Design review of a minibinder against human Hikeshi

Target, protein Hikeshi (HIKESHI): MFGCLVAGRLVQTAAQQVAEDKFVFDLPDYESINHVVVFMLGTIPFPEGMGGSVYFSYPDSNGMPVWQLLGFVTNGKPSAIFKISGLKSGEGSQHPFGAMNIVRTPSVAQIGISVELLDSMAQQTPVGNAAVSSVDSFTQFTQKMLDNFYNFASSFAVSQAQMTPSPSEMFIPANVVLKWYENFQRRLAQNPLFW

Starting binder: SDRERLILLAKWAAILLRKALRYARQGNTEEAKELIEKAILYLRRIEKLATTPEEEEIVEQAIEAAQEALQLLEQGKPDEVEEILQEAIELLEELIQ

Backbone model:
Amino acid sequence: MFGCLVAGRLVQTAAQQVAEDKFVFDLPDYESINHVVVFMLGTIPFPEGMGGSVYFSYPDSNGMPVWQLLGFVTNGKPSAIFKISGLKSGEGSQHPFGAMNIVRTPSVAQIGISVELLDSMAQQTPVGNAAVSSVDSFTQFTQKMLDNFYNFASSFAVSQAQMTPSPSEMFIPANVVLKWYENFQRRLAQNPLFW
Amino acid sequence: SDRERLILLAKWAAILLRKALRYARQGNTEEAKELIEKAILYLRRIEKLATTPEEEEIVEQAIEAAQEALQLLEQGKPDEVEEILQEAIELLEELIQ
């Protein structure tokens, strides 16, 4: 039903169902995470008039879970990027997960998804600047990652005069990386959801 | 595949019926009825995807249970609704397996 993605990690697609309408993803080593992507899996959307409230939970200094409302996923916004880097010492939100009896280590946080009526979701206020636009924010995040990759890969580019002849080594001409980068940017500008 | 679609529809229908059961327990009869009606729409889509006699029988029984639950809510018999909704949810769990 749902997916959860952190940059540089494998996508999670097997949420733990903790109630009939509640799903959880574990985030080990959450202190190194700045952004989380939450998205709908499959071709069957939420039932009409329903959506998902997305929460972030981390253990406080006493090991007790602190839940914070990040924002929403809906049929109109089936994916969203949330900033969590500033939330690791914030105050909790009202939340529907109750006292979950899940053993936590100090380095493991959770993403919670609660299936709710849109009318109920409309009365909820996400914490701070956690919520980011699903399309524009994902496009900006993807662009920043691509810029980082291009700059990193380009730092290893060598000229023909600097190449070391070795049959086991392969080299990518720097202009190929640039052409790919420019083509990818153009595709994103034309269709931010082409991915 | 049609089987993957059937499973997803059954999962959504089970969520709708479980929420309806919660609303019925709280005395929120109108909200419970709306959720059951939505669940029936999903069950009818499952019926179109069913390919085995077992699947067809399970979904037919689930529809009958959900329709009976609607009638019981309209009659003001919430105690009887819980058992019927639980039966429909269990039938959906059989489809998912």

All structures and binding effects described here were predicted, and none were measured.

1. I15V shortened binder Ile15, which lay in helix 1 against target Met1, Asp21 and Phe23. The mutant was inferior by the score, so the starting design remained the baseline. It could not be placed reliably on the target, suggesting that even one methylene group mattered to the fit.

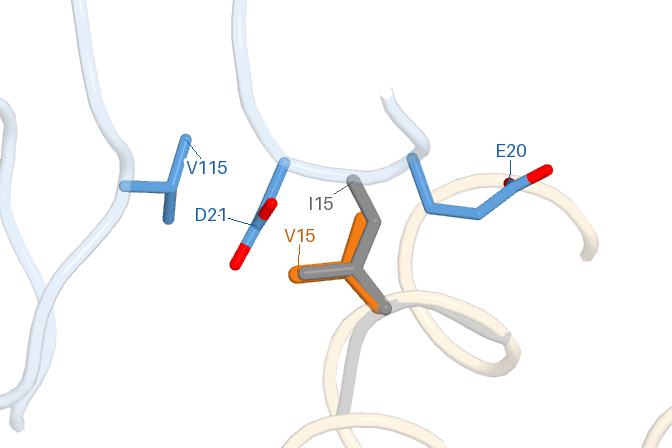
I15V (old side chain gray, new orange) with target Glu20, Asp21 and Val115 (blue), the old binder overlaid on the new pose. Here and below, any dashes link polar atoms that lie close in one sampled model; some don't hold up in repeat predictions, and the text doesn't count them.

2. Y23L and Q26R changed helix 1, where Tyr23 grazed target Leu117 and Gln26 had no lasting contact. Predicted binding was essentially unchanged, and neither edit was kept. Neither new side chain engaged the target, consistent with peripheral positions, although contacts shifted elsewhere.

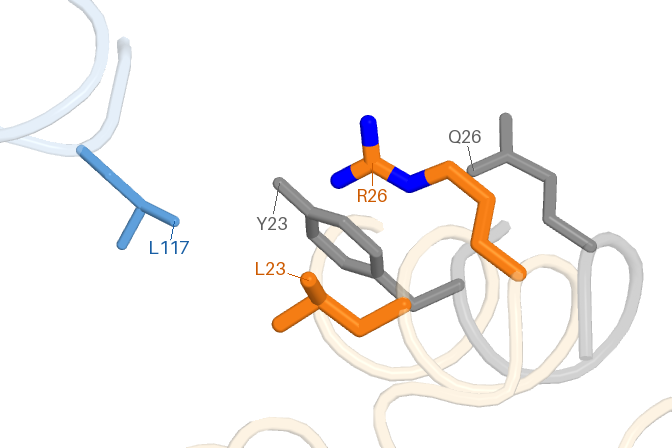
Y23L and Q26R with target Leu117.

3. I15M and Y23L replaced the isoleucine beside target Met1, Asp21 and Phe23 and the tyrosine near target Leu117. The pair was predicted to diminish binding and was dropped. No dependable complex emerged. Since Y23L had been tolerated in mutant 2, suspicion fell on the flexible methionine, though it was not tested alone.

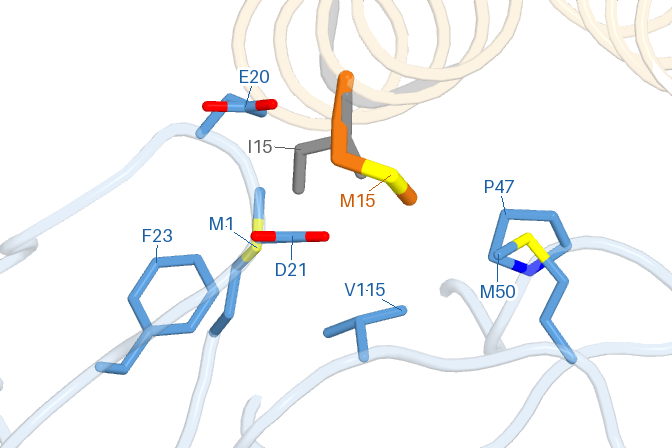
I15M among target Met1, Glu20, Asp21, Phe23, Pro47, Met50 and Val115.

4. Y23F removed the hydroxyl from binder Tyr23, which only brushed target Leu117. Superior by the score, this mutant became the baseline. The new ring settled against Leu117, probably because a less polar side chain suited that hydrophobic neighbor.

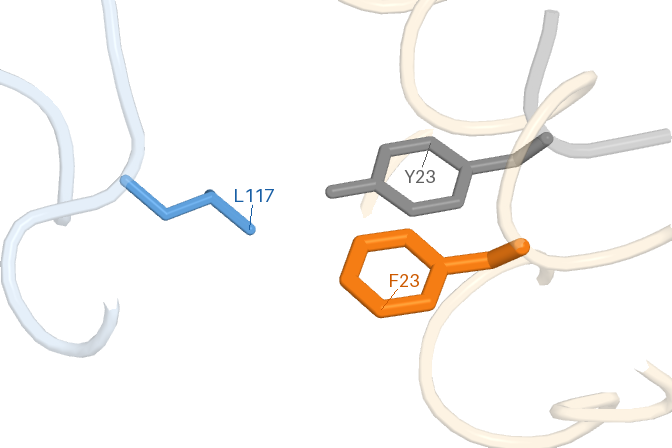
Y23F beside target Leu117.

5. K11R and F23L altered helix 1 residues resting on target Met1 and Leu117, respectively. The score was about level, and the baseline stood. Binder Arg11 still reached Met1. Leu23 largely let go of Leu117, but binder Leu35 met it instead and Lys19 gained a salt bridge to target Glu116, perhaps compensating.

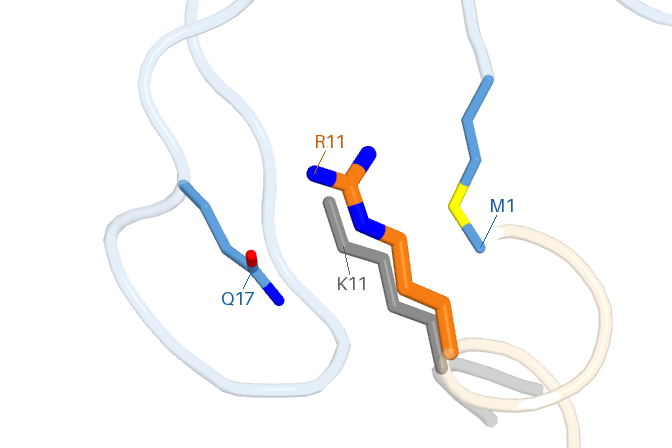
K11R with target Met1 and Gln17.

6. F23L, L41K and R45I replaced the ring on target Leu117 and two helix 2 residues without persistent target contacts. This combination was inferior by the score and was discarded. Its placement was uncertain, so contacts offered no explanation.

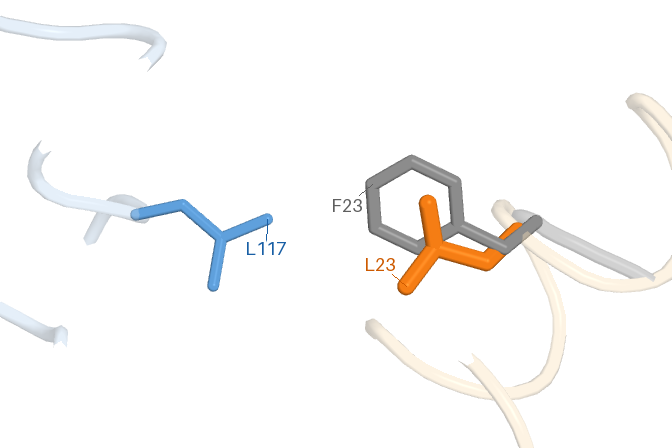
F23L beside target Leu117.

7. F23L and R45L changed the same ring on target Leu117 and the noncontacting binder Arg45. They were predicted to diminish binding sharply and were not kept. Again the binder found no reliable position. Both this mutant and the previous one made position 45 hydrophobic, which may have disturbed the binder itself, but that change was never isolated.

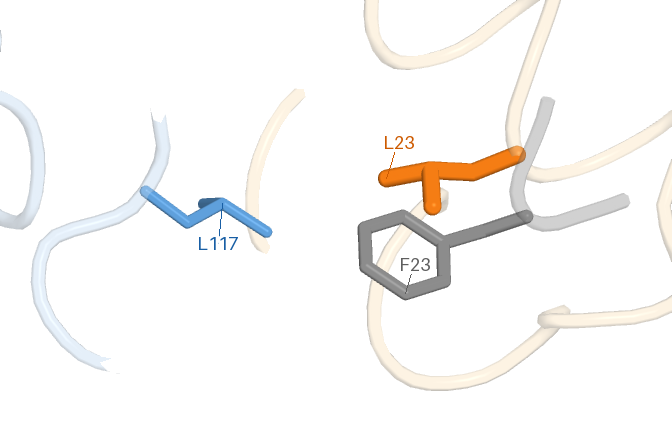
F23L with target Leu117.

8. L9A and F23L trimmed helix 1 side chains that touched target Ile44 and Leu117, respectively. The result was inferior by the score, leaving the baseline in place. No trustworthy binding mode appeared. Alanine may have been too small to cover Ile44, although the lost ring could also have contributed.

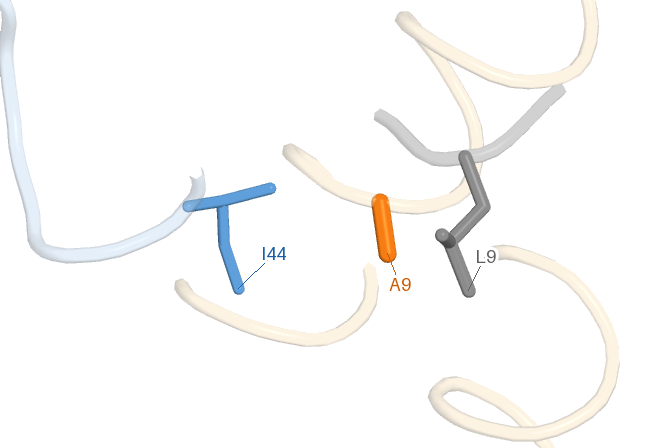
L9A beside target Ile44.

9. L16M and F23L changed helix 1 residues Leu16, then against target Pro47 and Met50, and Phe23, against target Leu117. Together they were predicted to boost binding, and both entered the baseline. Met16 retained only Pro47, while Leu23 skimmed Leu117 and binder Leu35 came into contact with it. These contacts did not clearly explain the gain.

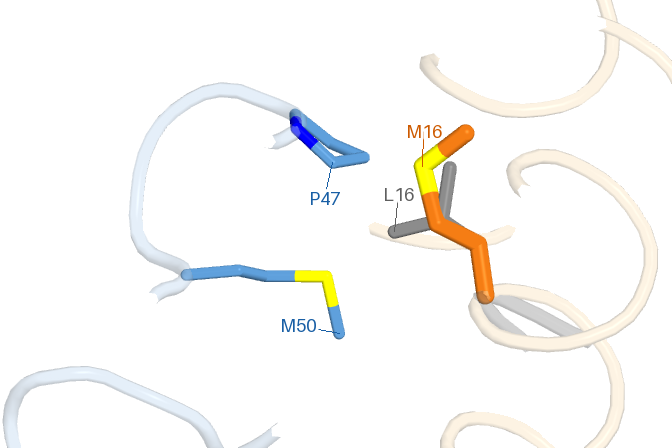
L16M with target Pro47 and Met50.

10. W12Q and K38Y edited helices 1 and 2. Binder Trp12 had nestled among target Met1, Met40, Ile44, Pro45, Phe46, Pro47 and Val115, hydrogen bonding to the Ile44 and Pro45 backbone, while Lys38 bonded to the backbone of target Glu48. The mutant was far inferior by the score and was rejected. It had no well-defined docking position. Glutamine probably could not fill the indole's hydrophobic pocket, though the two edits were not separated.

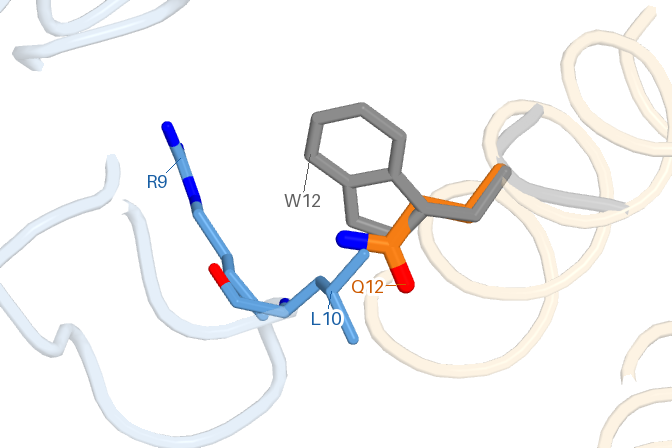
W12Q with target Arg9 and Leu10, the old binder overlaid on the new pose.

11. M16L and K19F changed helix 1, where Met16 touched target Pro47, and Lys19 formed a salt bridge with target Asp21, touched Met50 and hydrogen bonded to the Val115 backbone. The mutant proved superior by the score and became the baseline. Leu16 regained Met50, and Phe19 spread across target Asp21, Met50, Glu116 and Leu117. Broader nonpolar packing plausibly outweighed the lost polar bonds.

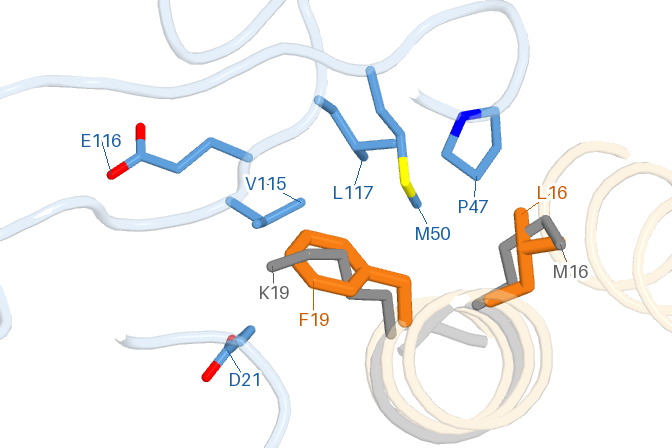
K19F and M16L with target Asp21, Pro47, Met50, Val115, Glu116 and Leu117.

12. K11E and E31R reversed two binder charges: Lys11 touched target Met1 and hydrogen bonded to Gln17, whereas Glu31 in helix 2 had no regular partner. The edits were predicted to diminish binding and were set aside. Glu11 kept Met1 but lost Gln17, and Arg31 paired with target Asp119. Binder Ile15 also lost target Asp21 and Val115, so the new salt bridge may not have repaid a poorer central fit.

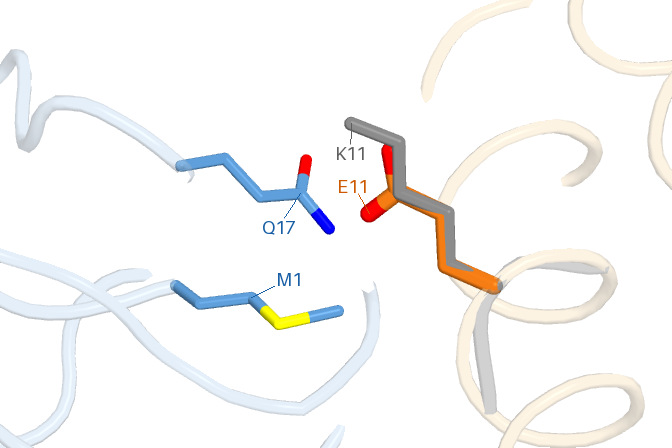
K11E with target Met1 and Gln17, the old binder overlaid on the new pose.

13. I15F and F19K replaced binder Ile15, by then against target Glu20, Asp21, Met50 and Val115, and Phe19, against target Asp21, Met50, Glu116 and Leu117. By the score the mutant was far inferior, and the baseline held. The complex could not be modelled with confidence. A ring at 15 may have crowded the interface just as packing at 19 was lost.

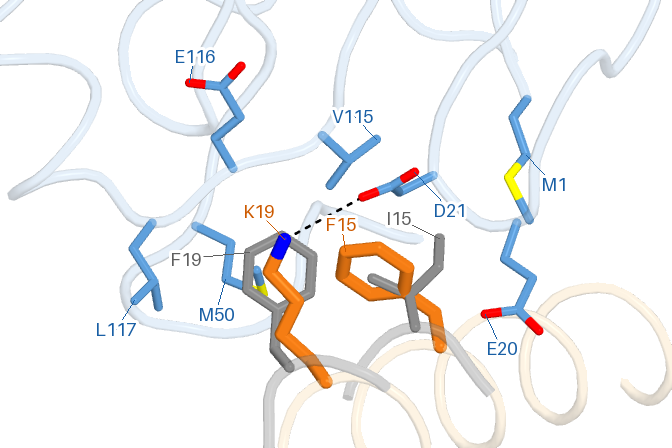
I15F and F19K with target Met1, Glu20, Asp21, Met50, Val115, Glu116 and Leu117.

14. I15L and F19K changed the same binder residues, which shared target Asp21 and Met50. This pair too was predicted to diminish binding greatly and was dropped. Its orientation was unreliable. Every replacement of Ile15 had now accompanied a loss, suggesting a need for its particular size and branching, although only valine was tested alone.

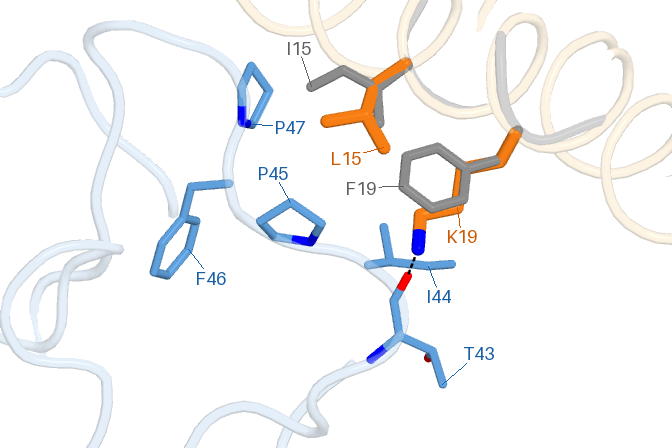
I15L and F19K with target Thr43 through Pro47, the old binder overlaid on the new pose.

15. L8F and F19K enlarged helix 1 residue Leu8, which touched target Met1 and Ile44, and removed the ring from the patch around target Met50 and Leu117. Far inferior by the score, the mutant was not retained. No convincing arrangement was found. Crowding at position 8 was plausible but could not be separated from the effect of F19K.

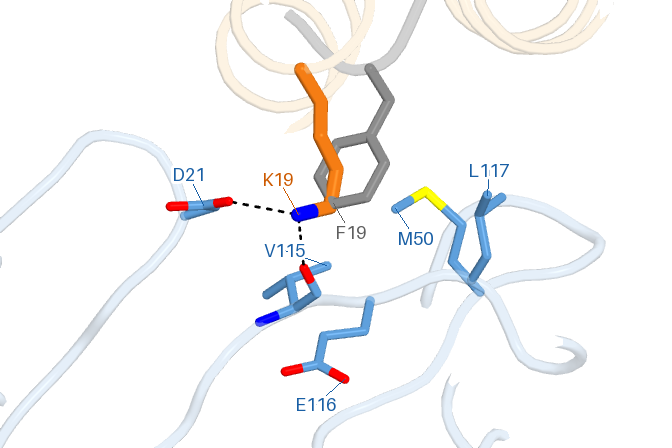
F19K with target Asp21, Met50, Val115, Glu116 and Leu117.

16. F19K and E93K replaced that same ring and helix 4 residue Glu93, which sat near the like charge of target Glu20. Predicted binding hardly moved, so the baseline stayed. Lys19 formed salt bridges with target Asp21 and Glu116 but did not reach Leu117, while Lys93 paired with Glu20. A gain at one position may have cancelled a loss at the other.

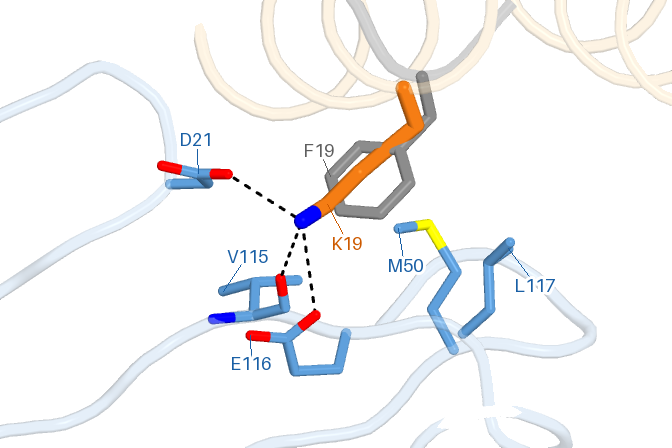
F19K among target Asp21, Met50, Val115, Glu116 and Leu117.

17. E93K alone reversed the binder's negative charge beside target Glu20. It was predicted to boost binding and joined the baseline. Lys93 lay against Glu20 and formed a salt bridge, apparently turning repulsion into attraction. Because mutant 16 differed only at position 19, the comparison also favored phenylalanine over lysine there.

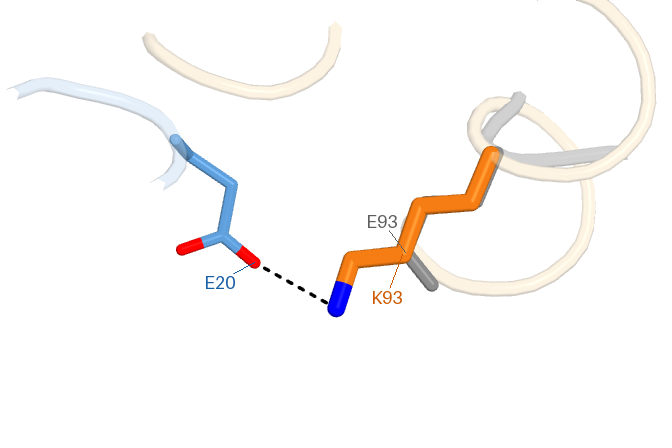
E93K beside target Glu20.

18. E34Y and I96Y replaced residues in helices 2 and 4 that had no sustained target contact. The mutant was slightly superior by the score, and both edits were kept. Tyr34 only grazed target Glu48, as Tyr96 did target Gln17 and Glu20. Binder Lys38 exchanged its backbone hydrogen bond to Glu48 for a salt bridge, while binder Glu90 came near the like-charged Glu20. The source of the small gain remained unclear.

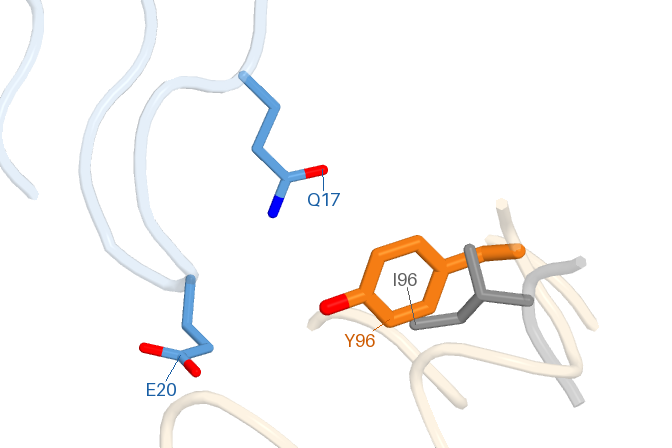
I96Y with target Gln17 and Glu20.

19. Y42W enlarged helix 2 residue Tyr42, which rested on target Pro47. The edit was predicted to diminish binding severely and was rejected. Trp42 reached target Ile44 as well as Pro47, but binder Trp12 lost its packing against Ile44 and its hydrogen bonds to the Ile44 and Pro45 backbone. The larger ring probably disturbed the seating of Trp12.

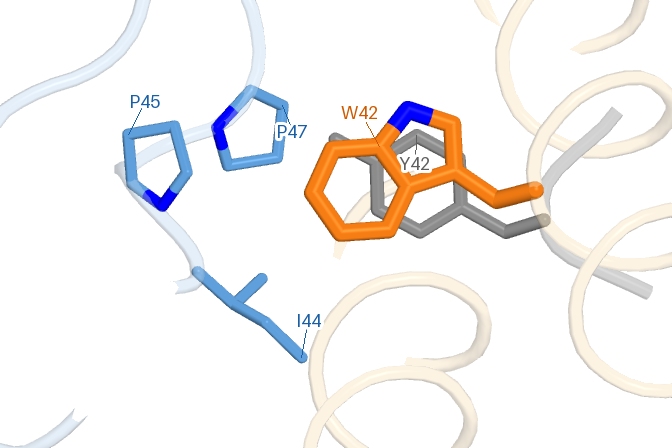
Y42W with target Ile44, Pro45 and Pro47.

Mutant 18 was the best design, carrying K19F, Y23L, E34Y, E93K and I96Y. It was far superior to the start by the score, and its interface was predicted with confidence.

Final binder: SDRERLILLAKWAAILLRFALRLARQGNTEEAKYLIEKAILYLRRIEKLATTPEEEEIVEQAIEAAQEALQLLEQGKPDEVEEILQEAIELLKELYQ

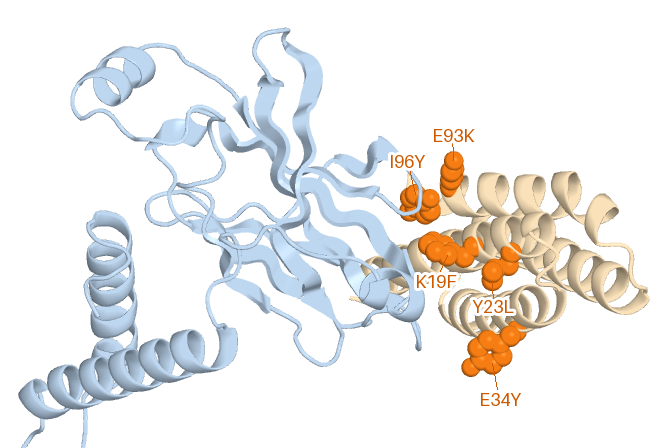
The final complex, with the target pale blue, the binder pale orange and side chains that differ from the start as orange spheres.

The predictions favored an interface carried by binder helix 1. Trp12 sat against the target loop from Ile44 to Pro47 and bonded to its backbone, flanked by leucines at 8, 9 and 16. Isoleucine suited position 15, and phenylalanine at 19 covered the patch around target Met50 and Leu117. Position 23 was more forgiving, with phenylalanine preferred to tyrosine and leucine workable in some combinations. Around this center, the models favored positive binder residues facing target acids: Arg18 and Lys93 at Glu20, Arg22 at Asp21, and Lys38 at Glu48.

The clearest things to avoid in the binder were valine at 15, tryptophan at 42 and glutamate at 93. Combined edits also cautioned, less directly, against other replacements of Ile15, removing Trp12, enlarging Leu8, shrinking Leu9, making position 11 acidic or making position 45 hydrophobic.